# A minibinder for a Rhodococcus SnoaL-like protein

The target is a SnoaL-like domain-containing protein from Rhodococcus.

Target sequence: MTSPTAAAAKNAETIRAFADGQNNIDRQAIEALLTEDATFYPGARDALFEGREAFLDALLGWLNNHEDGRFKILTEIYTDDEAVNEWRFVAKTKDGADVDTHGIDYFKLRDGKILSKSSFRKV

Starting binder: MEVFKNGNGLLIKLKKGYAVIVIQLQFLGLDEEEKEKAEEANEEFIEWLEENKDYLEGLDEEEQIKEIIDKIEELFEEVDIEIEIHVIKKQSQ

Modelled complex:
Amino acid sequence: MTSPTAAAAKNAETIRAFADGQNNIDRQAIEALLTEDATFYPGARDALFEGREAFLDALLGWLNNHEDGRFKILTEIYTDDEAVNEWRFVAKTKDGADVDTHGIDYFKLRDGKILSKSSFRKV
Amino acid sequence: MEVFKNGNGLLIKLKKGYAVIVIQLQFLGLDEEEKEKAEEANEEFIEWLEENKDYLEGLDEEEQIKEIIDKIEELFEEVDIEIEIHVIKKQSQ
């Protein structure tokens, strides 16, 4: 296992804190990790949320539409300006349907904060 | 390898998890005809990956990355759509 650069190590801290924020549905914690101009590509064709507030509204809205939601992190890769974070998300919808999805988030980062988050789902 | 999809974009996680290839379309700038062509190229690429999975998984990682990138570039050149390709690897010293 090779040692990460200082930038990659900082980015790892940011993404792990972001994952914790998602699991705790902690808007303030997540907000602190985003650039002002952060963008969120949630996965649907043509869906894009530009800016920190739109990002947060979309992400938390989606999280709050589930009960007992939990991301389990699998593969992680951190570089000086990018990150990959593979996950399983287990939850229930508000109508009681089971959710168990497998995806990967691709992040671009700037100065240790999230500049963009693109969510991909397993084909 | 495992394939993940985002709108018209793709992410390929290589077998050992040391590298991920991210293919992003500039889909915010594409018109509807271009988006349809991009989706067709994506579908053909996914089919090619599945048809060639055993061959690709037998290659060294760098050769695997080159083959995958060469193929996606070929398909998107045929439809004249620009793509961004990012290879994300764990850093080494």

All structures and binding changes described here are computational predictions, not experimental observations.

## 1. L28I/H86F

In the starting binder, the first incumbent, loop residue L28 has no steady target contact, while H86 in strand 4 rests against the target's Y106. It seems from the prediction that L28I/H86F is inconsequential for binding, and the incumbent stays. I28 remains unengaged, and F86 touches the target's Y106 and K108. Either ring apparently serves here.

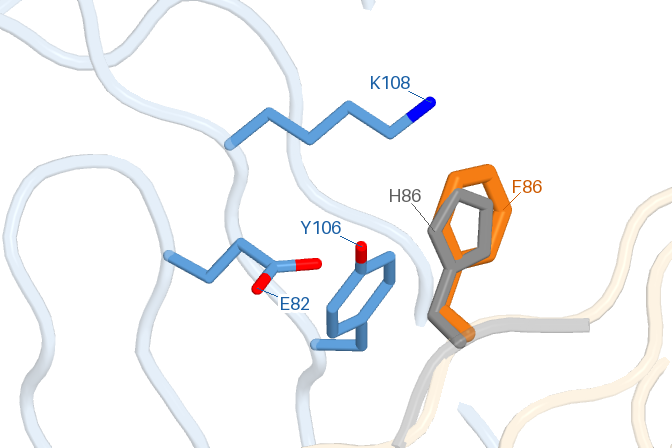
H86F beside the target's E82, Y106 and K108, with the old side chain gray, the new one orange and target residues blue. These views use one predicted model apiece and draw its polar contacts as dashes; the text follows the consensus of the predictions, so the two can differ.

## 2. N6F/E32D/Q93R

The binder's N6, in strand 1, hydrogen-bonds to the backbone of the target's S119. E32 in helix 1 forms a salt bridge with the target's R45, and terminal Q93 is free. Predicted binding is diminished by N6F/E32D/Q93R, so the mutant is dropped. F6 meets the target's Y41, G43 and F120 but has no side-chain hydrogen bond to offer. The shorter D32 loses the bridge, and R93 only grazes the target. Either polar loss could contribute.

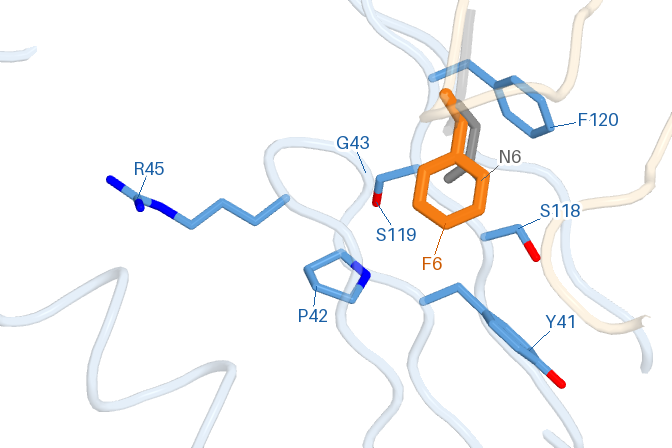
N6F with the target's Y41, G43, S119 and F120.

## 3. F4Q/Q91D

The binder's F4, in strand 1, lies among the target's H102, G103, I104, F120, R121 and K122. Q91 in strand 4 makes a backbone hydrogen bond to the target's T2. For the F4Q/Q91D mutant, predicted binding deteriorates sharply, and it is rejected. Q4 hydrogen-bonds to the backbone of the target's I104 but leaves H102. D91 loses its bond, as does the binder's V3 with the target's V123. A polar amide is probably a poor replacement for the phenyl ring on this largely nonpolar surface.

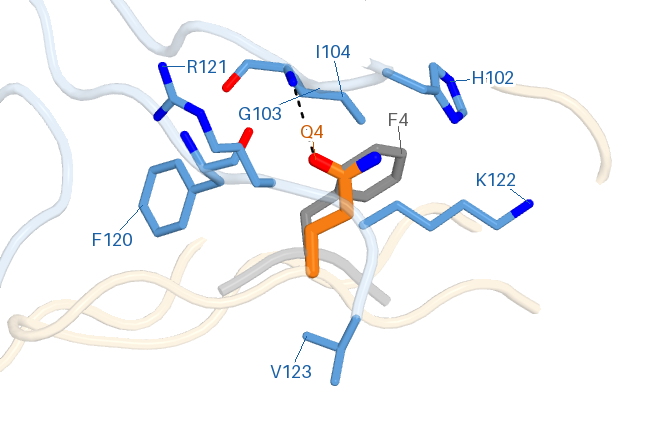
F4Q with the target's H102, I104, F120 and K122.

## 4. F4M/K90N

The binder's F4 changes again, together with K90, which leans on the target's I77 from strand 4. Following F4M/K90N, the target is expected to be bound worse than by the incumbent, which stays. M4 reaches the same target residues as the ring, but the backbone bond from binder V3 to target V123 disappears, and N90 scarcely reaches the target's I77. A flexible chain may brace strand 1 less well than a flat ring, though K90N could share the cost.

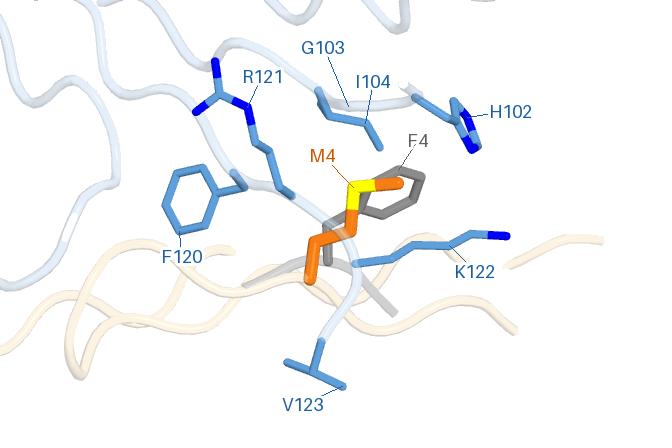
F4M with the target's H102, I104, F120 and V123.

## 5. K5F/K90W

The binder's K5 pairs its strand 1 backbone with that of the target's R121, and K90 touches the target's I77. The takeaway for K5F/K90W is that modelled binding deteriorates, so neither mutation is kept. F5 preserves the pairing and adds the target's V123, while W90 stays against I77. In strand 3, the binder's V20 and V22 change partners, leaving the target's V84 and Y106 for I77 and V84. The bulky rings may shift how the sheets meet, but the contacts give no clear cause.

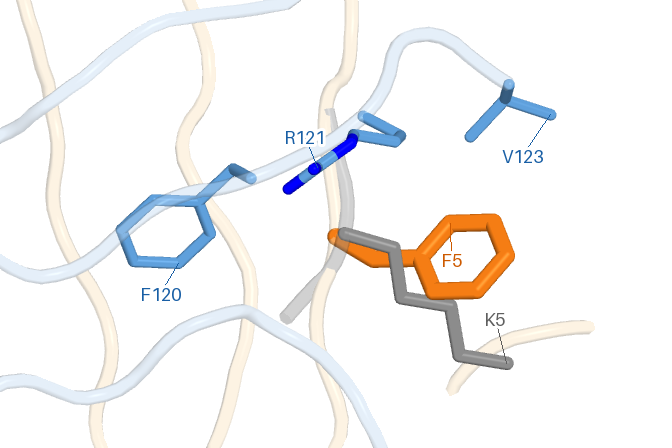
K5F with the target's F120, R121 and V123.

## 6. V3Y/A19Y/K35S

The binder's V3 shares a backbone bond with the target's V123, A19 in strand 3 has no steady contact, and K35 in helix 1 forms a salt bridge with the target's D46. In the model, V3Y/A19Y/K35S leaves the binder holding the target about as tightly, and the incumbent stands. Y3 keeps the backbone bond and leans on the target's V123, Y19 is unengaged, and S35 gives up the bridge. That exposed charge pair may be worth little, or the added contact may offset its loss.

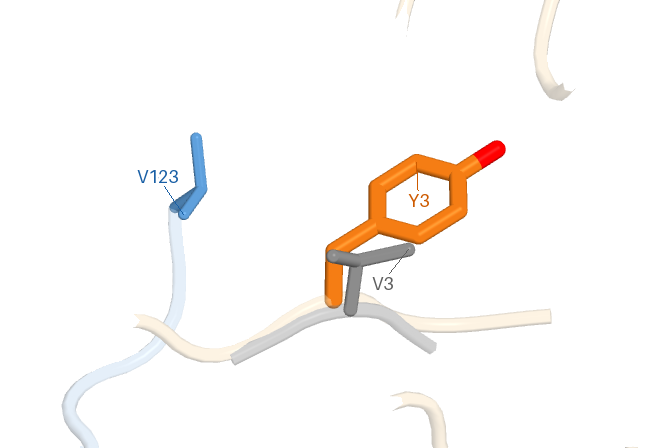
V3Y beside the target's V123.

## 7. F4D/H86I/K89Y

This mutant replaces the binder's F4 at the target's I104 and F120, H86 at the target's Y106, and K89 in strand 4, which brushes the target's I77 and T79. The prediction makes F4D/H86I/K89Y strongly unfavorable to binding, and it is discarded. No reliable bound arrangement emerges, so there are no new contacts to interpret. On chemical grounds, the cost of burying a carboxylate in place of a phenyl ring makes F4D the leading suspect.

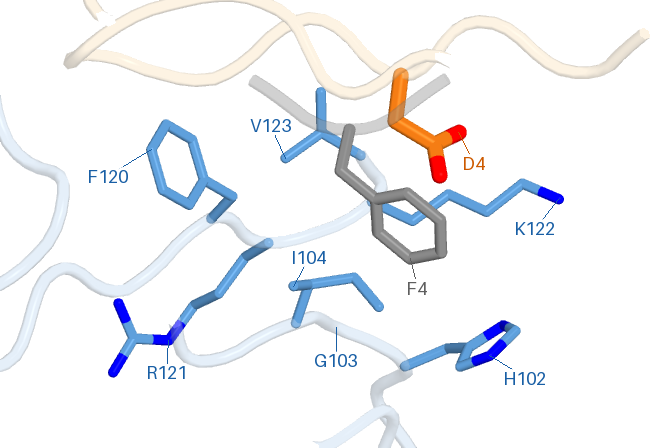
F4D with the target's H102, I104, F120 and K122.

## 8. F4L/K35R/K89L

Here the mutations fall on the binder's well-enclosed F4, on K35, paired with the target's D46, and on peripheral K89. Computed binding is diminished by F4L/K35R/K89L, which is not kept. L4 no longer reaches the target's H102, and the binder's V3 loses its backbone bond. R35 retains the bridge but lies near the target's like-charged R45, while L89 remains marginal. Incomplete filling of the ring's site and charge repulsion are both plausible causes.

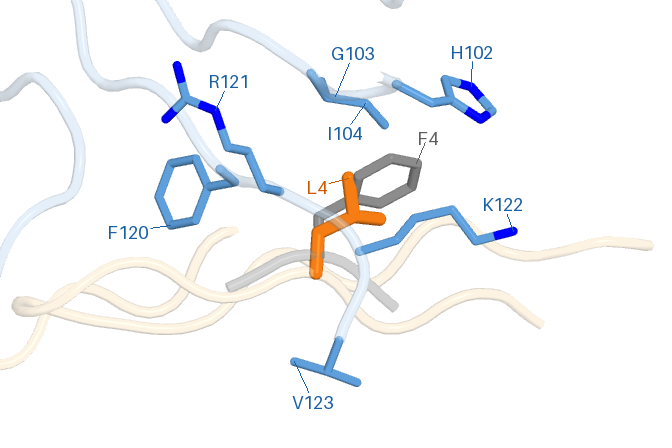
F4L with the target's H102, I104, F120 and V123.

## 9. F4Y/L11F

The binder's F4 and its strand 2 neighbor L11 both contact the target's I104 and F120. For the F4Y/L11F mutant, binding is predicted to deteriorate, and the incumbent remains. Y4 keeps the ring's contacts and adds hydrogen bonds to the target's E86 and H102. F11 extends to the target's V84, which the binder's V20 now leaves. Enlarging both side chains may crowd their shared surface, and the hydroxyl's new bonds may not repay the loss of surrounding water.

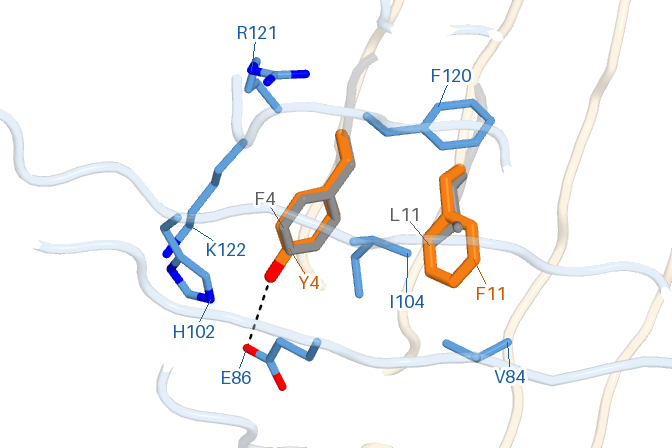
F4Y and L11F with the target's V84, E86, H102, I104 and F120.

## 10. L11I/Q91S

The binder's L11 sits against the target's I104 and F120, and Q91 has its backbone bond to the target's T2. Following L11I/Q91S, the target is expected to be bound about as well as by the incumbent, which is retained. I11 touches the same partners, as suits an isomer of leucine. S91 has no steady contact, suggesting that the bond near the target's N-terminus contributes little.

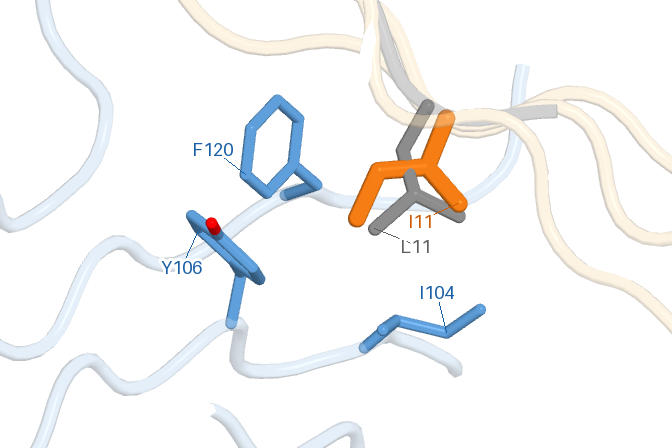
L11I with the target's I104, Y106 and F120.

## 11. L11I/E39R

L11I returns at the target's I104 and F120, now with a mutation of the binder's E39, a helix 1 residue without steady contact. The takeaway for L11I/E39R is that predicted binding improves, and this mutant becomes the incumbent. I11 keeps its partners, and R39 forms a salt bridge with the target's D46. The binder's N6 and N8 gain contact with the target's Y41, although binder E32 loses its bridge to target R45.

Since L11I brought no gain with Q91S, E39R is the likelier contributor. It may act through the new bridge or simply by removing a negative charge near the target's D46.

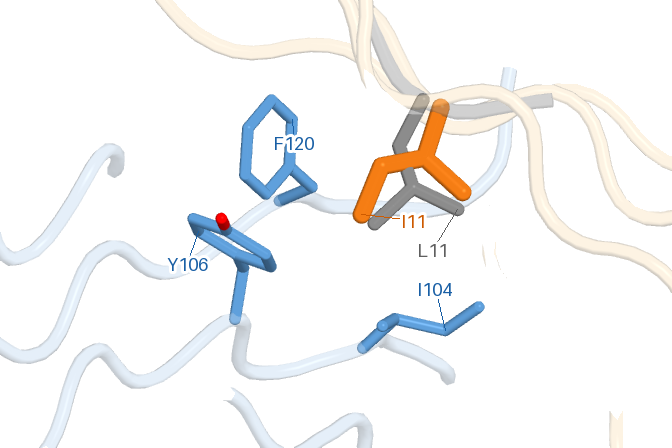
L11I shown against the target's I104, Y106 and F120.

## 12. L10A/K89R

The binder's L10, in strand 2, only skims the target's F120, and K89 only skims the target's I77. By prediction, L10A/K89R leaves the binder attached about as tightly, so the incumbent is unchanged. A10 and R89 are equally marginal. Elsewhere, binder E36 gains a salt bridge to target R45, while binder E2 loses one to target K122. Neither mutated side chain appears to bear much of the interface.

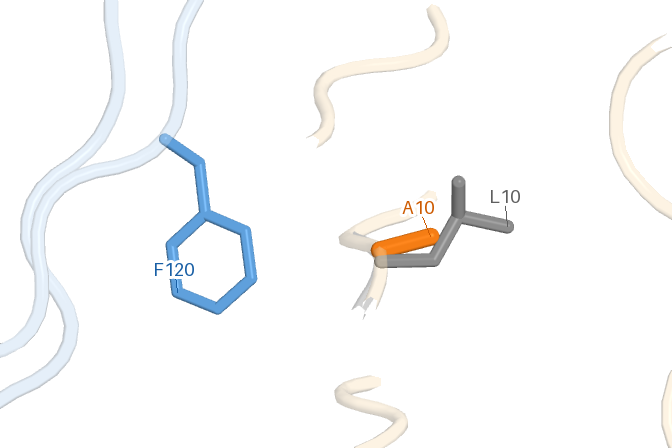
L10A near the target's F120.

## 13. N6Y/Q24Y/I88S

In the incumbent, N6 hydrogen-bonds to the target's S118 and the backbone of S119. The binder's Q24, in strand 3, touches the target's Y106, and I88 in strand 4 nestles among the target's I77, E82, V84 and Y106. In the model, N6Y/Q24Y/I88S is highly unfavorable to binding and is set aside. Y6 loses the hydrogen bonds, Y24 makes only glancing contacts, and S88 trades its packing for a hydrogen bond to the target's E82. Polar anchoring and nonpolar cover vanish together, and probably both matter.

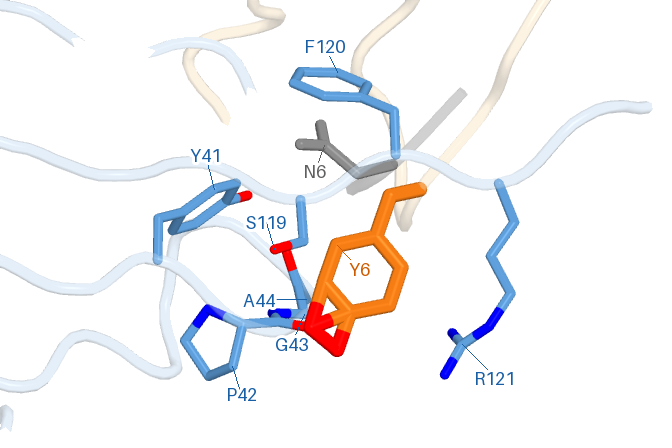
N6Y with the target's Y41, G43, S119 and F120.

## 14. F4S/N6V/N8M

These mutations replace the binder's F4 ring, the hydrogen-bonding N6, and loop residue N8, which touches the target's Y41. Predicted binding is greatly diminished by F4S/N6V/N8M, and the mutant is rejected. None of the new residues holds a steady contact. The binder shifts, bringing its V22 and Q24 onto the target's F120, while its E2 leaves the target's K122. Strand 1 has apparently lost the side chains that hold it in place.

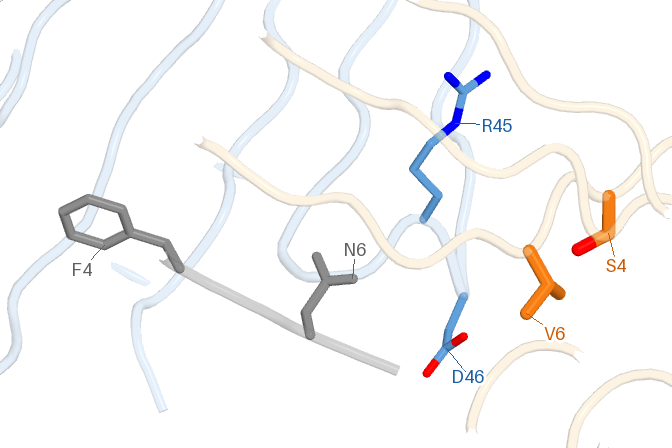
N6V and F4S, with the old binder laid onto the new pose and the target's R45 and D46 drawn.

## 15. L10I/R39N

The binder's L10 lies at the fringe of the target's F120, and R39 pairs with the target's D46. For the L10I/R39N mutant, predicted binding persists essentially unchanged, and the incumbent keeps R39. I10 stays peripheral, while N39 loses the bridge and merely brushes the target's R45. The bridge thus looks dispensable. The earlier gain may owe more to removing glutamate, although a restored backbone bond between binder G7 and target G43 could be compensating here.

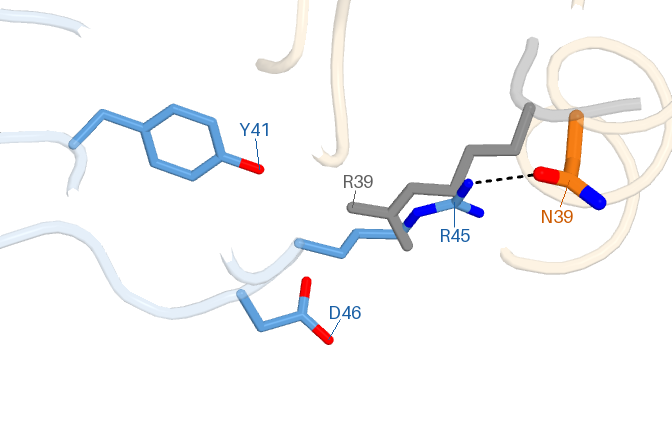
R39N with the target's Y41, R45 and D46.

## 16. E2D/G7P/Y18R

The binder's E2, in strand 1, forms a salt bridge with the target's K122 while lying near the target's like-charged E86. G7, in the following loop, makes a backbone hydrogen bond to the target's Y41, and loop residue Y18 has no steady contact. Following E2D/G7P/Y18R, the target is predicted to be bound better than by the incumbent, and all three mutations are carried forward.

D2 behaves as glutamate did, and R18 stays unengaged. P7 gives up the backbone bond but fits against the target's Y41, G43, R45 and D46, and the binder's N8 now hydrogen-bonds to the target's Y41 and D46. Proline may stiffen the loop in a shape that suits this surface, though no mutant tests it alone.

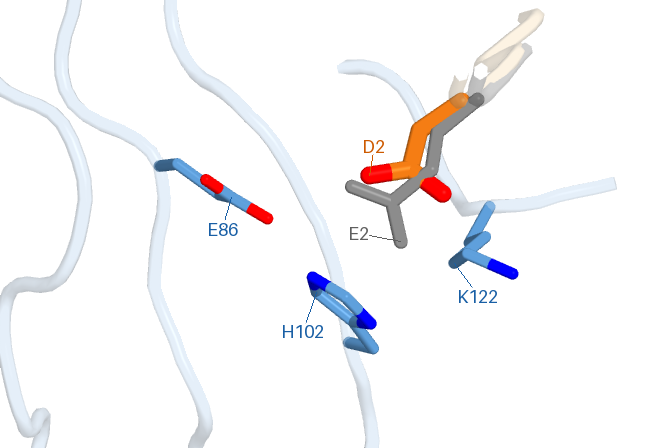
E2D with the target's E86, H102 and K122.

## 17. V3I/H86F

The binder's V3 meets the target's V123 through both backbone and side chain, and the binder's H86 now hydrogen-bonds to the target's E82. The takeaway for V3I/H86F is that computed binding deteriorates, so the incumbent stays. I3 preserves valine's contacts, but F86 cannot make the hydrogen bond, and binder L28 leaves target Y41. H86F may be tolerated in the first mutant but costly here because the histidine has since acquired a polar partner.

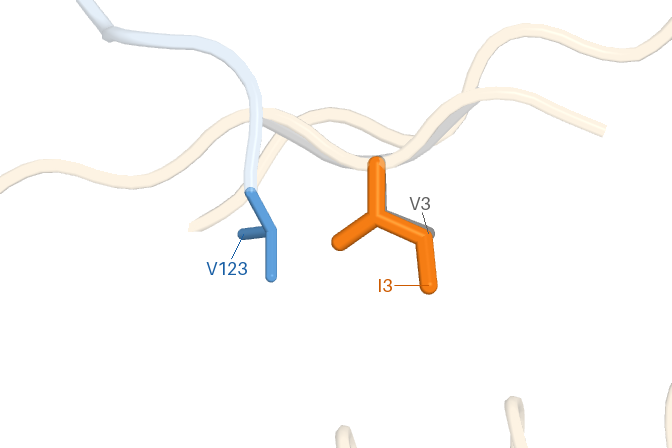
V3I beside the target's V123.

## 18. K5S/N6L/K13N

The binder's K5 pairs with the backbone of the target's R121 and touches V123, while N6 bonds to the backbone of the target's S119. K13 in strand 2 hydrogen-bonds to the target's T75 and forms a salt bridge with the target's E86. K5S/N6L/K13N is expected to leave the binder holding the target far less tightly, and it is dropped.

S5 keeps only the backbone pairing, L6 loses the hydrogen bond, and N13 retains just a hydrogen bond to the target's E86. The binder's P7 and N8 also lose interactions with the target's Y41, suggesting that N6 helps position the loop.

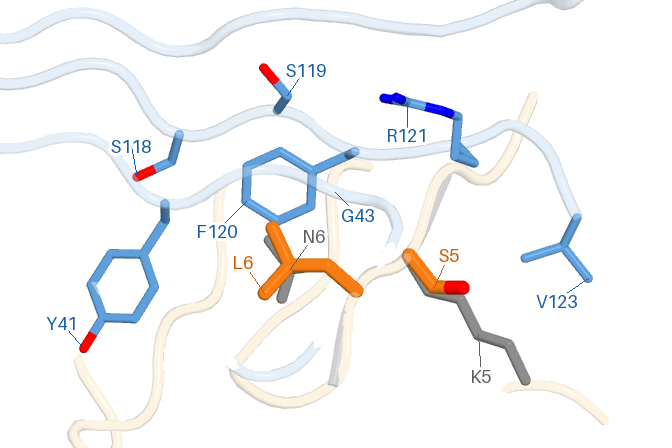
N6L and K5S with the target's Y41, S119, F120, R121 and V123.

## 19. K16Q/H86F/I88K

The binder's K16, in strand 2, has no steady contact, H86 bonds to the target's E82, and I88 covers the target's I77, E82 and Y106. It seems from the model that K16Q/H86F/I88K is very unfavorable to binding, and the incumbent is kept. Q16 and F86 make no steady contact. K88 forms a salt bridge with the target's E82 but leaves Y106, and places a charged residue against the target's I77 and V84. The bridge probably cannot make up for the lost isoleucine packing and histidine bond.

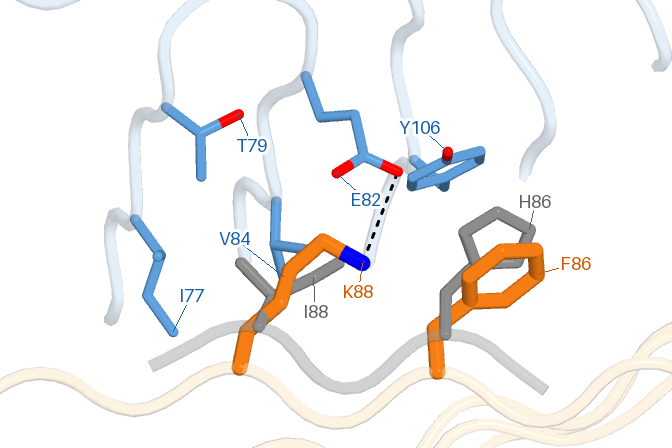
I88K and H86F with the target's I77, E82, V84 and Y106.

## What the target asks of a binder

The best design is mutant 16, which carries E2D/G7P/L11I/Y18R/E39R relative to the start. It is predicted to bind far better than the starting binder, with a confidently modelled interface.

Final binder: MDVFKNPNGLIIKLKKGRAVIVIQLQFLGLDEEEKEKAREANEEFIEWLEENKDYLEGLDEEEQIKEIIDKIEELFEEVDIEIEIHVIKKQSQ

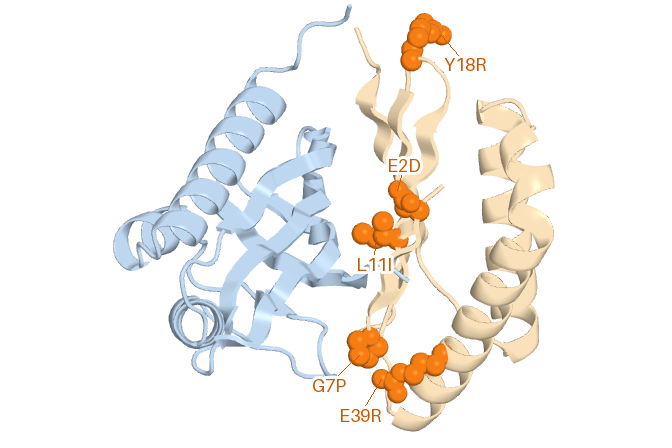
The whole final complex, with the target pale blue, the binder pale orange and side chains that differ from the start as orange spheres.

Mutations always came in groups, so single-position preferences are inferences. The predictions favor a first strand whose positions 3 and 5 pair with the backbone of the target's V123 and R121. Between them, phenylalanine at 4 fills the site around the target's H102, I104 and F120, and asparagine at 6 bonds to the backbone of the target's S119. Every mutant replacing either is predicted to bind worse. In the following loop, the binder's P7 and N8 suit the target's Y41 and D46.

Across the binder's sheet, the predictions favor leucine or isoleucine at 11, against the target's I104 and F120, and isoleucine at 88, against the target's I77 and Y106. They also support keeping lysine at 13 for the target's T75 and E86, and histidine at 86 once it reaches the target's E82. A basic or neutral residue at binder position 39 appears preferable to an acid near the target's D46, while binder positions 10 and 89 look permissive.

The predictions discourage small or polar residues at binder positions 4 and 88, loss of the amide at 6, and added bulk at 4 and 11 together. On this target, a new hydrogen bond or salt bridge is not predicted to repay the loss of a well-fitted nonpolar side chain.